# Fitting a minibinder to an HNH endonuclease

The site on this HNH endonuclease from Empedobacter posed a mixed chemical problem. It offered strand edges and aromatic rings, which call for backbone pairing and nonpolar cover, alongside polar loops and charged helices, where any group shielded from water needs a new partner. A 92-residue minibinder had to accommodate both.

Target sequence: MFNNQNTNNENNVNTKKYENKIERVDFSEFHWDNKTQTAYYKGRKLTQSVTKTGYVDVHLEAKSFRLHKLIAHKYISNSDASYTIVDHINESKDDNRLVNLRWLNNSENMAKAYRLRKEPVIRKDYIYKVTPTTDTSISFYFDKRKEVAEFIQRSERAVSFALDGTTNSSGGYFITRTEVADGYTLTGF

Starting binder: MGIIYIFFPPSLEFAAVVVRAIKEKLERGREPNPSSFTFIDDPNLLENLKEALKILERSAKHLEKINKKLAKKLEETAKYLQKVIEALEKKQ

A model of the two together, with the target as the first chain:
Amino acid sequence: MFNNQNTNNENNVNTKKYENKIERVDFSEFHWDNKTQTAYYKGRKLTQSVTKTGYVDVHLEAKSFRLHKLIAHKYISNSDASYTIVDHINESKDDNRLVNLRWLNNSENMAKAYRLRKEPVIRKDYIYKVTPTTDTSISFYFDKRKEVAEFIQRSERAVSFALDGTTNSSGGYFITRTEVADGYTLTGF
Amino acid sequence: MGIIYIFFPPSLEFAAVVVRAIKEKLERGREPNPSSFTFIDDPNLLENLKEALKILERSAKHLEKINKKLAKKLEETAKYLQKVIEALEKKQ
């Protein structure tokens, strides 16, 4: 019966990796309230636990489940069996808003992992904020004082004077130290 | 010169994800697909993309005489961001 095999075969793509865990879930009884960020199963509110890896888990049917996977399985359309990975778009593993979740295939997931390896990692509590005195609606951020100096075409000493308040600005820029914003408030070029 | 970072306020978080994805495709010599982001179900996304576009355009204009290579990168990213905006407007 080709039709019955194809229907069941959608579940057979990668189901062995999950050992029928997701199949135990009665999704008609699983409810996600996206406004309140609360999950319910069979009328009971589920306790959400942040794991060591940063994902949020819930307990139902005597097993633990990744909450974002449950949400995606019920609420996010997926007509392509190669799309088996549920991704947090902003890379915040505990941010399970529907708008932040998507399905990926293995190729897209590996491309994302490669990108993350290639991007610089800011490894300190602050970064240099450089703001044109003529347009404070934009700012440029730099990891190193030397880079600020090169950008504004001034000495590092001039940058230091602007940072410590000896001068108000340097090279047409305000220069301050600021705490590192999360990765989606800064985009590197 | 190293990497220069452009700030997008937290209210623009998904717009910034779109900008980053466009930039990364262009850096790899690939053409961004404007329809790739129509799955984001954020009622403010279109307005926030337009605000992110303004930030890119102002930054590029400021840089035109300072760092032409970077200004060109920002302009190209803005060009494709505009195409994403147009694709979302058609879906509405």
């Amino acid at each position: 019966m080709f039709n019955n095999q194809n229907t069941n075969n959608e579940n057979n793509v990668n189901t062995k990796k999950y050992e029928n865990k997701i199949e135990r879930v009665d999704f008609s009884e699983f409810h996600w309230d996206n406004k309140t960020q609360t999950a319910y199963y069979k009328g009971r509110k589920l306790t959400q636990s942040v794991t060591k890896t940063g994902y949020v888990d819930v307990h139902l049917e005597a097993k633990s489940f990744r909450l974002h996977k449950l949400i995606a399985h019920k609420y996010i359309s997926n007509s392509d069996a190669s799309y088996t990975i549920v991704d947090h778009i902003n890379e915040s593993k505990d941010d399970n808003r529907l708008v932040n979740l998507r399905w990926l295939n293995n190729s897209e997931n590996m491309a994302k992992a490669y990108r993350l390896r290639k991007e610089p990692v800011i490894r300190k509590d602050y970064i240099y904020k450089v703001t044109p005195t003529t347009d404070t609606s934009i700012s440029f951020y730099f990891d190193k004082r030397k880079e600020v100096a090169e950008f504004i075409q001034r000495s590092e000493r001039a940058v230091s004077f602007a940072l410590d308040g000896t001068t108000n600005s340097s090279g047409g820029y305000f220069i301050t130290r600021t705490e590192v914003a999360d990765g989606y408030t800064l985009t590197g070029f | 010169m190293g990497i220069i970072y452009i700030f997008f306020p937290p209210s623009l978080e998904f717009a910034a994800v779109v900008v980053r994805a466009i930039k990364e495709k262009l850096e790899r010599g690939r053409e961004p697909n404007p329809s790739s982001f129509t799955f984001i179900d954020d009622p403010n996304l279109l307005e926030n993309l337009k605000e992110a576009l303004k930030i890119l355009e102002r930054s590029a204009k400021h840089l035109e005489k300072i760092n032409k290579k970077l200004a060109k990168k920002l302009e190209e990213t803005a060009k494709y961001l505009q195409k994403v905006i147009e694709a979302l407007e058609k879906k509405q």

All structures here were computed, and each change in binding reflects how a prediction rated the modelled interface, with nothing measured.

At the start, the binder's first strand paired with the target backbone at Tyr141, Thr185, Thr187 and Phe189. Its first helix reached toward target Ile89 and Val99, while its second and third helices covered target Phe140, Phe151 and Phe189. Each variant was built on the best design so far, the current lead, and compared with it.

## Isoleucine 4 to glycine and tyrosine 5 to phenylalanine

Changing isoleucine 4 to glycine and tyrosine 5 to phenylalanine left predicted binding about the same. In the binder's strand, Gly4 gave up close contact with target Phe140, Phe142 and Phe151, while Phe5 kept the backbone hydrogen bond to target Tyr141. The binder also shifted, so new contacts elsewhere may have offset the loss. The starting design remained the current lead.

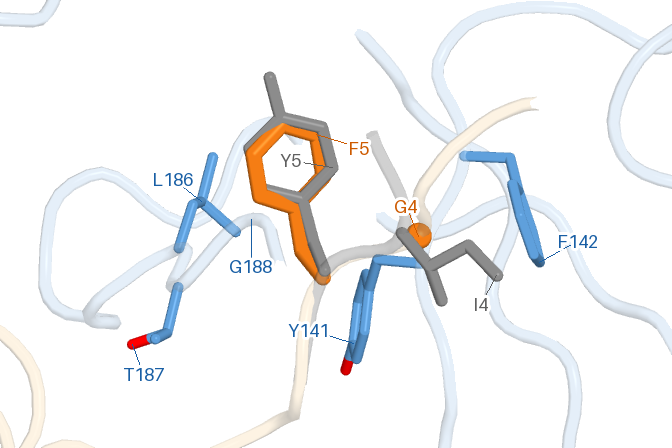
Isoleucine 4 to glycine and tyrosine 5 to phenylalanine, overlaid on the new pose, with old side chains gray, new ones orange and target Tyr141, Phe142 and Leu186 to Gly188 blue. The close-ups each come from a single predicted structure, whose polar contacts are dashed; the text follows the consensus of the predictions, so the two can differ.

## Alanine 21 to glutamine

With alanine 21 changed to glutamine, predicted binding was stronger. Ala21, in the first helix, had no consistent partner, whereas the longer glutamine hydrogen-bonded to the backbone of target Ser77. An amide suits exposed loop backbone, and this bond plausibly helped, although the pose also moved and binder Glu13 left target Arg97 for Asn34 and Val99. This variant became the current lead.

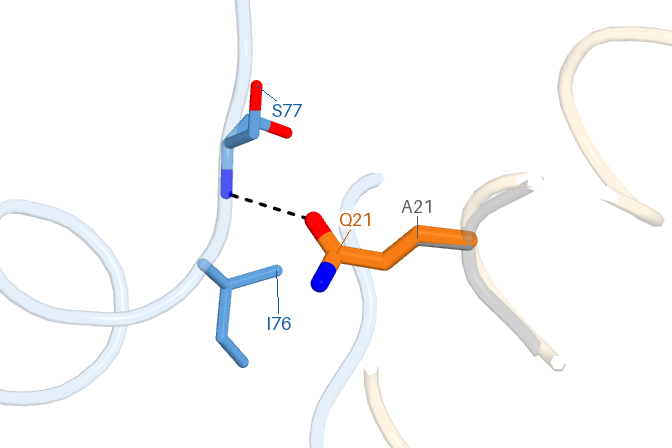
Alanine 21 to glutamine beside target Ile76 and Ser77.

## Arginine 28 to lysine

The variant taking arginine 28 to lysine was predicted to bind worse. From the first helix, Arg28 had lain against target Tyr83, hydrogen-bonded to it and to the Trp103 backbone, and formed a salt bridge with Glu108. Lysine kept only the salt bridge. Charge alone apparently could not replace the flat, branched guanidinium group in this pose, and arginine stayed.

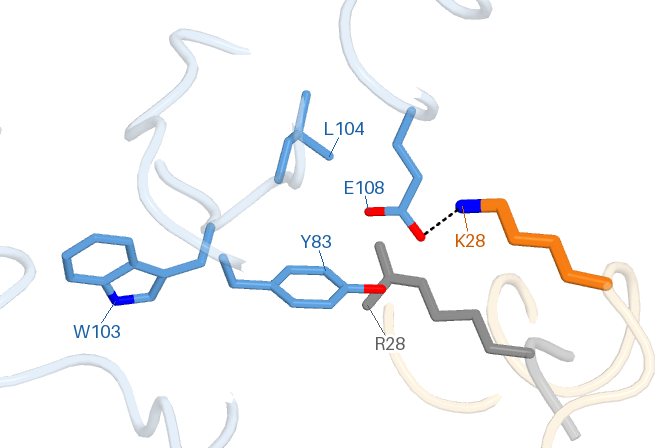
Arginine 28 to lysine among target Tyr83, Trp103, Leu104 and Glu108.

## Arginine 28 to alanine and leucine 74 to valine

Mutating arginine 28 to alanine and leucine 74 to valine weakened predicted binding. Alanine lost the whole arginine network, while Val74, in the binder's third helix, still met target Phe189. The missing network was the likelier cause, though the pairing left that unproven. Neither mutation was kept.

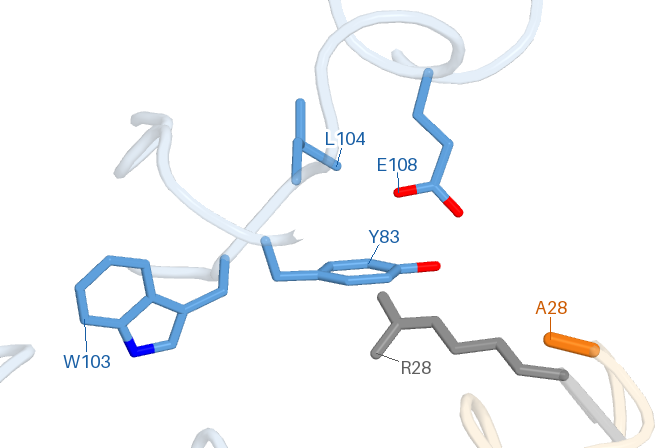
Arginine 28 to alanine near target Tyr83, Trp103 and Glu108.

## Glutamate 13 to leucine

Predicted binding was weaker after the mutation of glutamate 13 to leucine. Glu13, in the first helix, had hydrogen-bonded to target Asn34 and rested against Val99. Leucine, which has no polar tip, only brushed target Tyr184. Binder Arg28 also lost its bond to the target backbone, suggesting that the disturbance spread along the helix. Glutamate was retained.

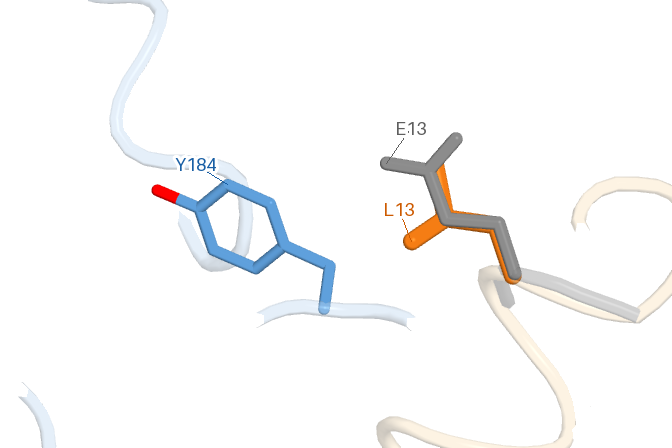
Glutamate 13 to leucine near target Tyr184.

## Arginine 28 to lysine and leucine 70 to glutamate

Combining arginine 28 to lysine with leucine 70 to glutamate gave a variant predicted to bind worse. Lys28 reached target Tyr83 and Glu108 but missed the Trp103 backbone. In the third helix, Glu70 largely withdrew from target Phe189, a ring better suited to leucine. Since lysine alone had already lowered the prediction, the glutamate's share was unclear. Both were dropped.

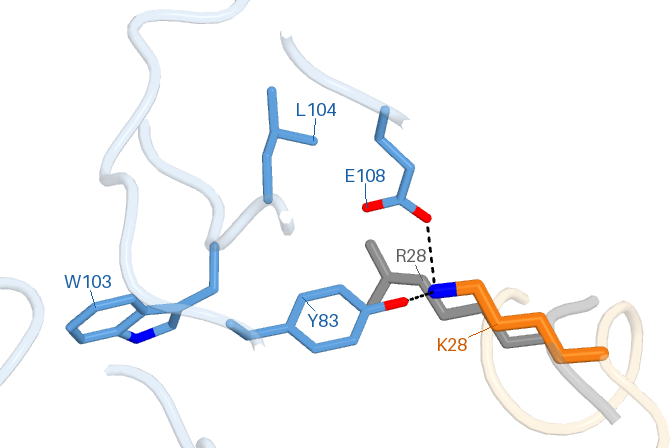
Arginine 28 to lysine with target Tyr83, Trp103 and Glu108.

## Glutamate 24 to arginine

Switching glutamate 24 to arginine made predicted binding weaker. In the current lead, this first-helix glutamate only grazed target Arg102. Arginine formed salt bridges with target Glu91 and Glu119 and lay against Arg115, but binder Tyr5 lost target Asp143 and Thr187, and binder Glu13 lost Asn34. The new ion pairs seemingly came at the expense of the existing fit, and the mutation was set aside.

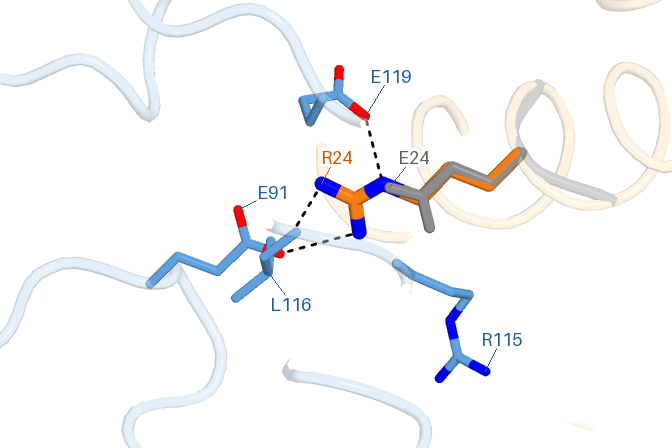
Glutamate 24 to arginine among target Glu91, Arg115 and Glu119.

## Valine 19 to threonine and arginine 30 to lysine

Predicted binding hardly moved with valine 19 to threonine and arginine 30 to lysine. Val19, in the first helix, had only skimmed target Thr187 and Phe189, and threonine made no lasting contact. In the following loop, lysine lost the arginine's salt bridge to target Asp80, which suggested that this pair contributed little. The current lead stood.

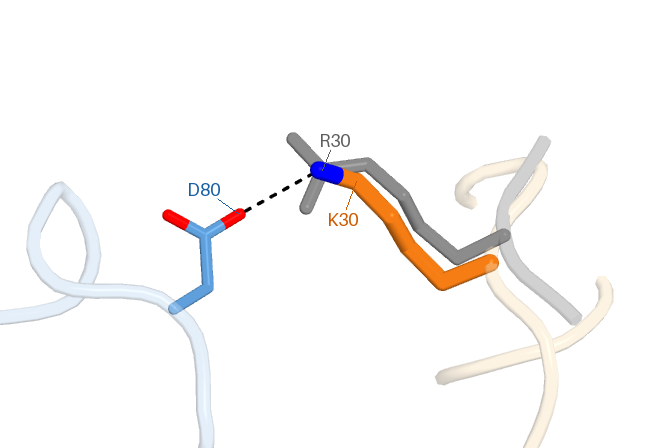
Arginine 30 to lysine beside target Asp80.

## Arginine 28 to glutamate and threonine 38 to aspartate

A variant carrying arginine 28 to glutamate and threonine 38 to aspartate was predicted to bind about as well as the current lead. Glu28 abandoned the arginine network for a faint contact with target Arg115, and Asp38, in a binder loop, lost threonine's hydrogen bond to the target Tyr75 backbone. The contacts did not explain this tolerance, though new ones from binder Tyr5, Pro10 and Glu13 may have compensated. Arg28 was thus not indispensable in every arrangement, but neither mutation was adopted.

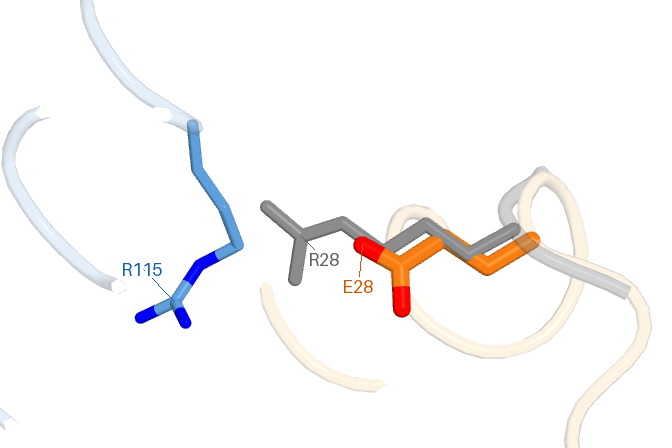
Arginine 28 to glutamate near target Arg115.

## Alanine 16 to arginine and arginine 28 to histidine

Together, alanine 16 to arginine and arginine 28 to histidine produced weaker predicted binding. Ala16, in the first helix, had scarcely reached target Thr187, whereas arginine lay along Tyr184 and Thr185 and bonded to the Tyr184 backbone. The shorter His28 lost the arginine network and only grazed target Tyr114. With the pose also shifting, neither mutation could be singled out, and both were discarded.

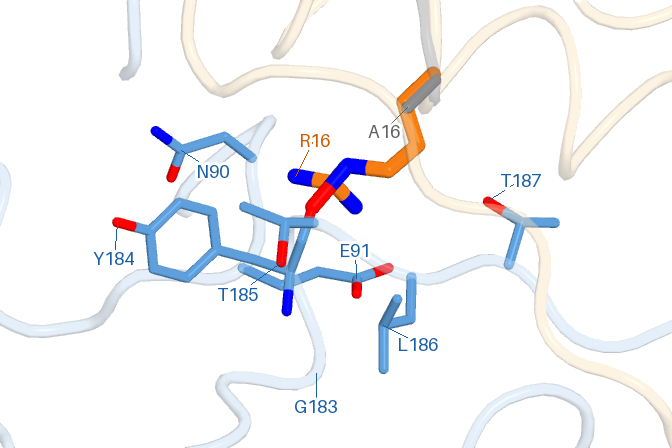
Alanine 16 to arginine near target Tyr184, Thr185 and Thr187.

## Phenylalanine 37 to tyrosine and leucine 63 to glutamate

With phenylalanine 37 to tyrosine and leucine 63 to glutamate, the binder was predicted to bind far worse. Either ring at loop position 37 made only slight contact with target Ser77. In the second helix, Glu63 stayed against target Phe140 and Phe151 and gained a hydrogen bond to Tyr173. That bond probably could not repay the cost of burying a carboxylate among aromatic rings, although this mutation was not tested alone. The pair was rejected.

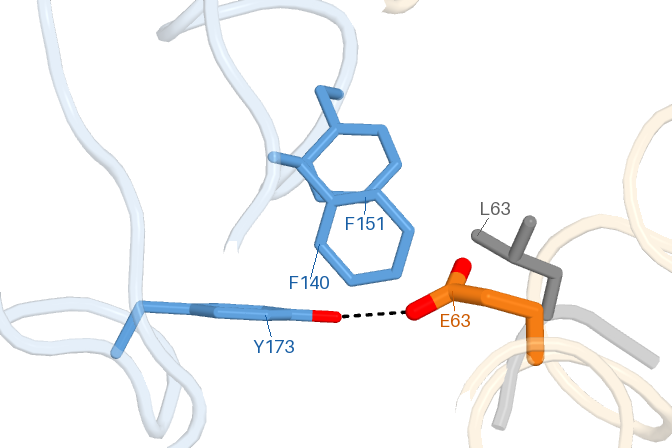
Leucine 63 to glutamate against target Phe140, Phe151 and Tyr173.

## Isoleucine 3 to proline

Mutating isoleucine 3 to proline made no appreciable difference to predicted binding. Just ahead of the binder's strand, both residues rested on target Gly188. Binder Met1 and Gly2 picked up contacts with target Glu147 without evident benefit, suggesting a permissive chain end. The current lead was unchanged.

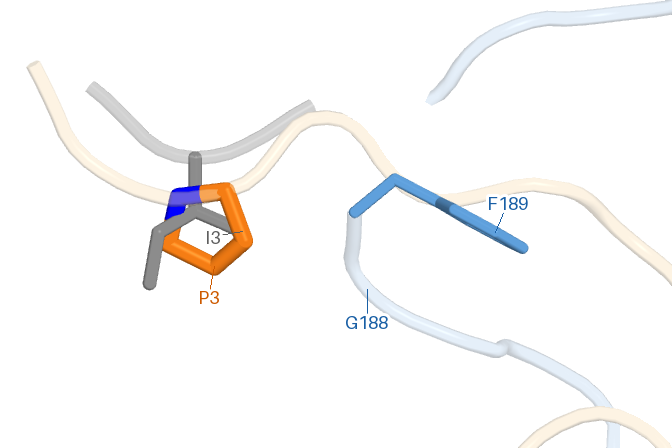
Isoleucine 3 to proline beside target Gly188 and Phe189.

## Phenylalanine 7 to methionine and lysine 23 to arginine

Predicted binding stayed level after phenylalanine 7 to methionine and lysine 23 to arginine. In the strand, methionine kept target Tyr141 and Leu186 and exchanged Thr185 for Val180 and Tyr184, while binder Pro9 and Pro10 settled against Tyr184. In the first helix, Arg23 still met target Phe189 but lost lysine's bond to the Gly188 backbone. Gains and losses may have cancelled, and neither mutation went forward.

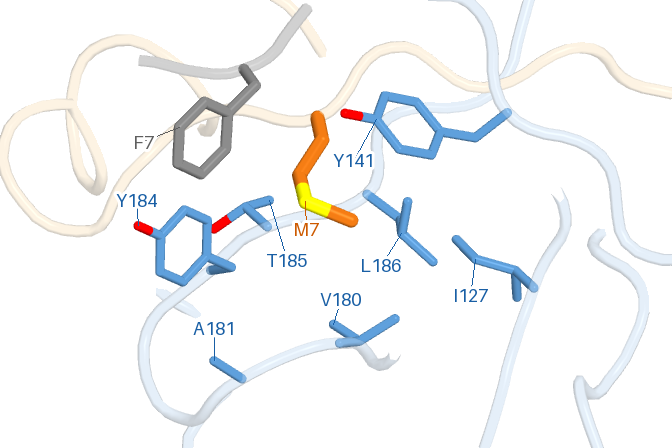
Phenylalanine 7 to methionine among target Tyr141, Val180, Tyr184 and Leu186.

## Isoleucine 3 to threonine and phenylalanine 7 to alanine

The variant with isoleucine 3 to threonine and phenylalanine 7 to alanine was predicted to bind better. Thr3 still rested on target Gly188, and Ala7 kept only Tyr141. Binder Pro9 and Pro10 gained contact with target Tyr184, and Pro10 with Gly183. Removing the ring may have let this loop approach, but the methionine variant had made the same contacts with no net gain, so they were at most a partial explanation. Neither mutation could take sole credit, and both entered the current lead.

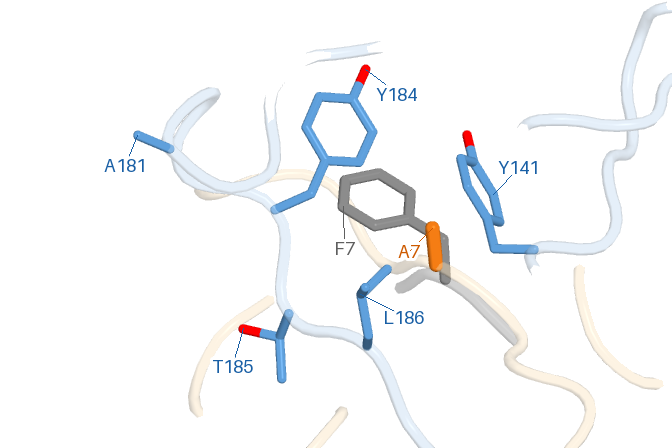
Phenylalanine 7 to alanine near target Tyr141, Tyr184, Thr185 and Leu186.

## Arginine 20 to lysine

Changing arginine 20 to lysine left predicted binding much weaker. From the first helix, Arg20 had lain against target Ile89 and hydrogen-bonded to the backbone of Val99 and Leu101. Lysine lost all this and merely brushed target Thr187, while binder Thr38 lost its hold on target Lys74. The guanidinium's ability to bridge backbone carbonyls probably mattered more than its charge, and arginine was kept.

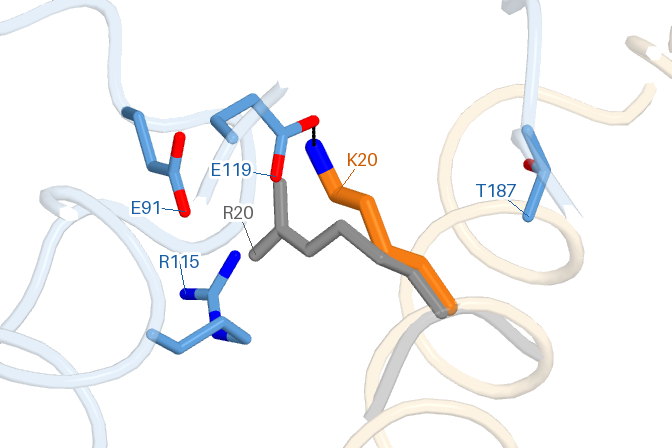
Arginine 20 to lysine with target Glu91, Arg115, Glu119 and Thr187.

## Isoleucine 6 to methionine and serine 59 to methionine

Predicted binding fell with isoleucine 6 to methionine and serine 59 to methionine. Met6 preserved the strand's contacts with target Phe140, Thr187 and Phe189, and Met59, in the second helix, added target Ile138 to serine's contact with Phe140. However, binder Tyr5 lost target Thr187, and binder Thr77 lost Phe189. The longer chains may have crowded the patch, and they were not retained.

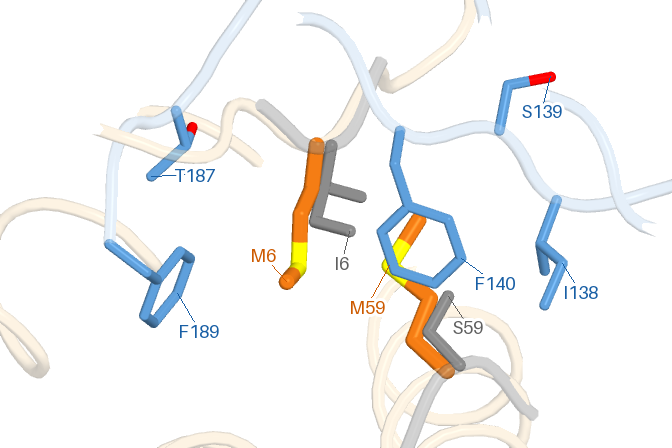
Isoleucine 6 to methionine and serine 59 to methionine near target Ile138, Phe140, Thr187 and Phe189.

## What this target wants

The best design carried alanine 21 to glutamine, isoleucine 3 to threonine and phenylalanine 7 to alanine. It had a confidently modelled interface and was predicted to bind far better than the start.

Best binder: MGTIYIAFPPSLEFAAVVVRQIKEKLERGREPNPSSFTFIDDPNLLENLKEALKILERSAKHLEKINKKLAKKLEETAKYLQKVIEALEKKQ

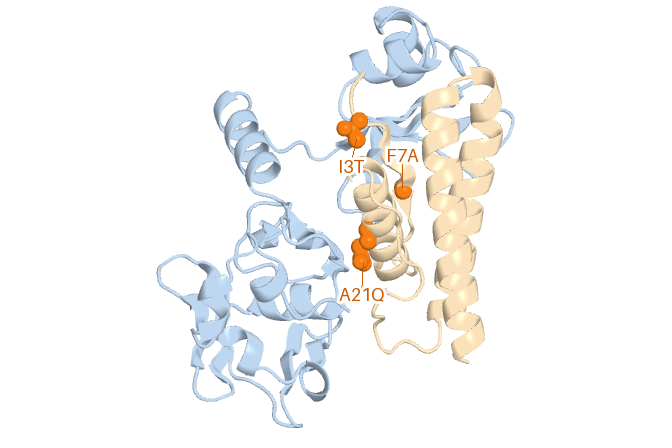
The whole complex, with the target pale blue, the binder pale orange and side chains differing from the start as orange spheres.

The predictions favored a binder strand, positions 4 to 8, paired with the target backbone, with alanine at 7 accompanied by threonine at 3. They favored nonpolar cover for target Phe140, Phe151 and Phe189, supplied by binder Ile6, Leu63, Leu70 and Leu74. Variants that put glutamate or extra methionine there fared worse, although always as paired mutations.

On the polar side, the predictions favored arginine at binder position 20 to bridge target Val99 and Leu101, glutamine at 21 to reach the Ser77 backbone, and glutamate over leucine at 13. Arginine was generally preferred at 28, facing target Tyr83, Trp103 and Glu108, despite one tolerated replacement. The substitutions to avoid, by these predictions, were lysine at 20 or 28, which kept the charge but lost hydrogen bonds, and arginine at 24, whose new salt bridges came with a weaker modelled interface.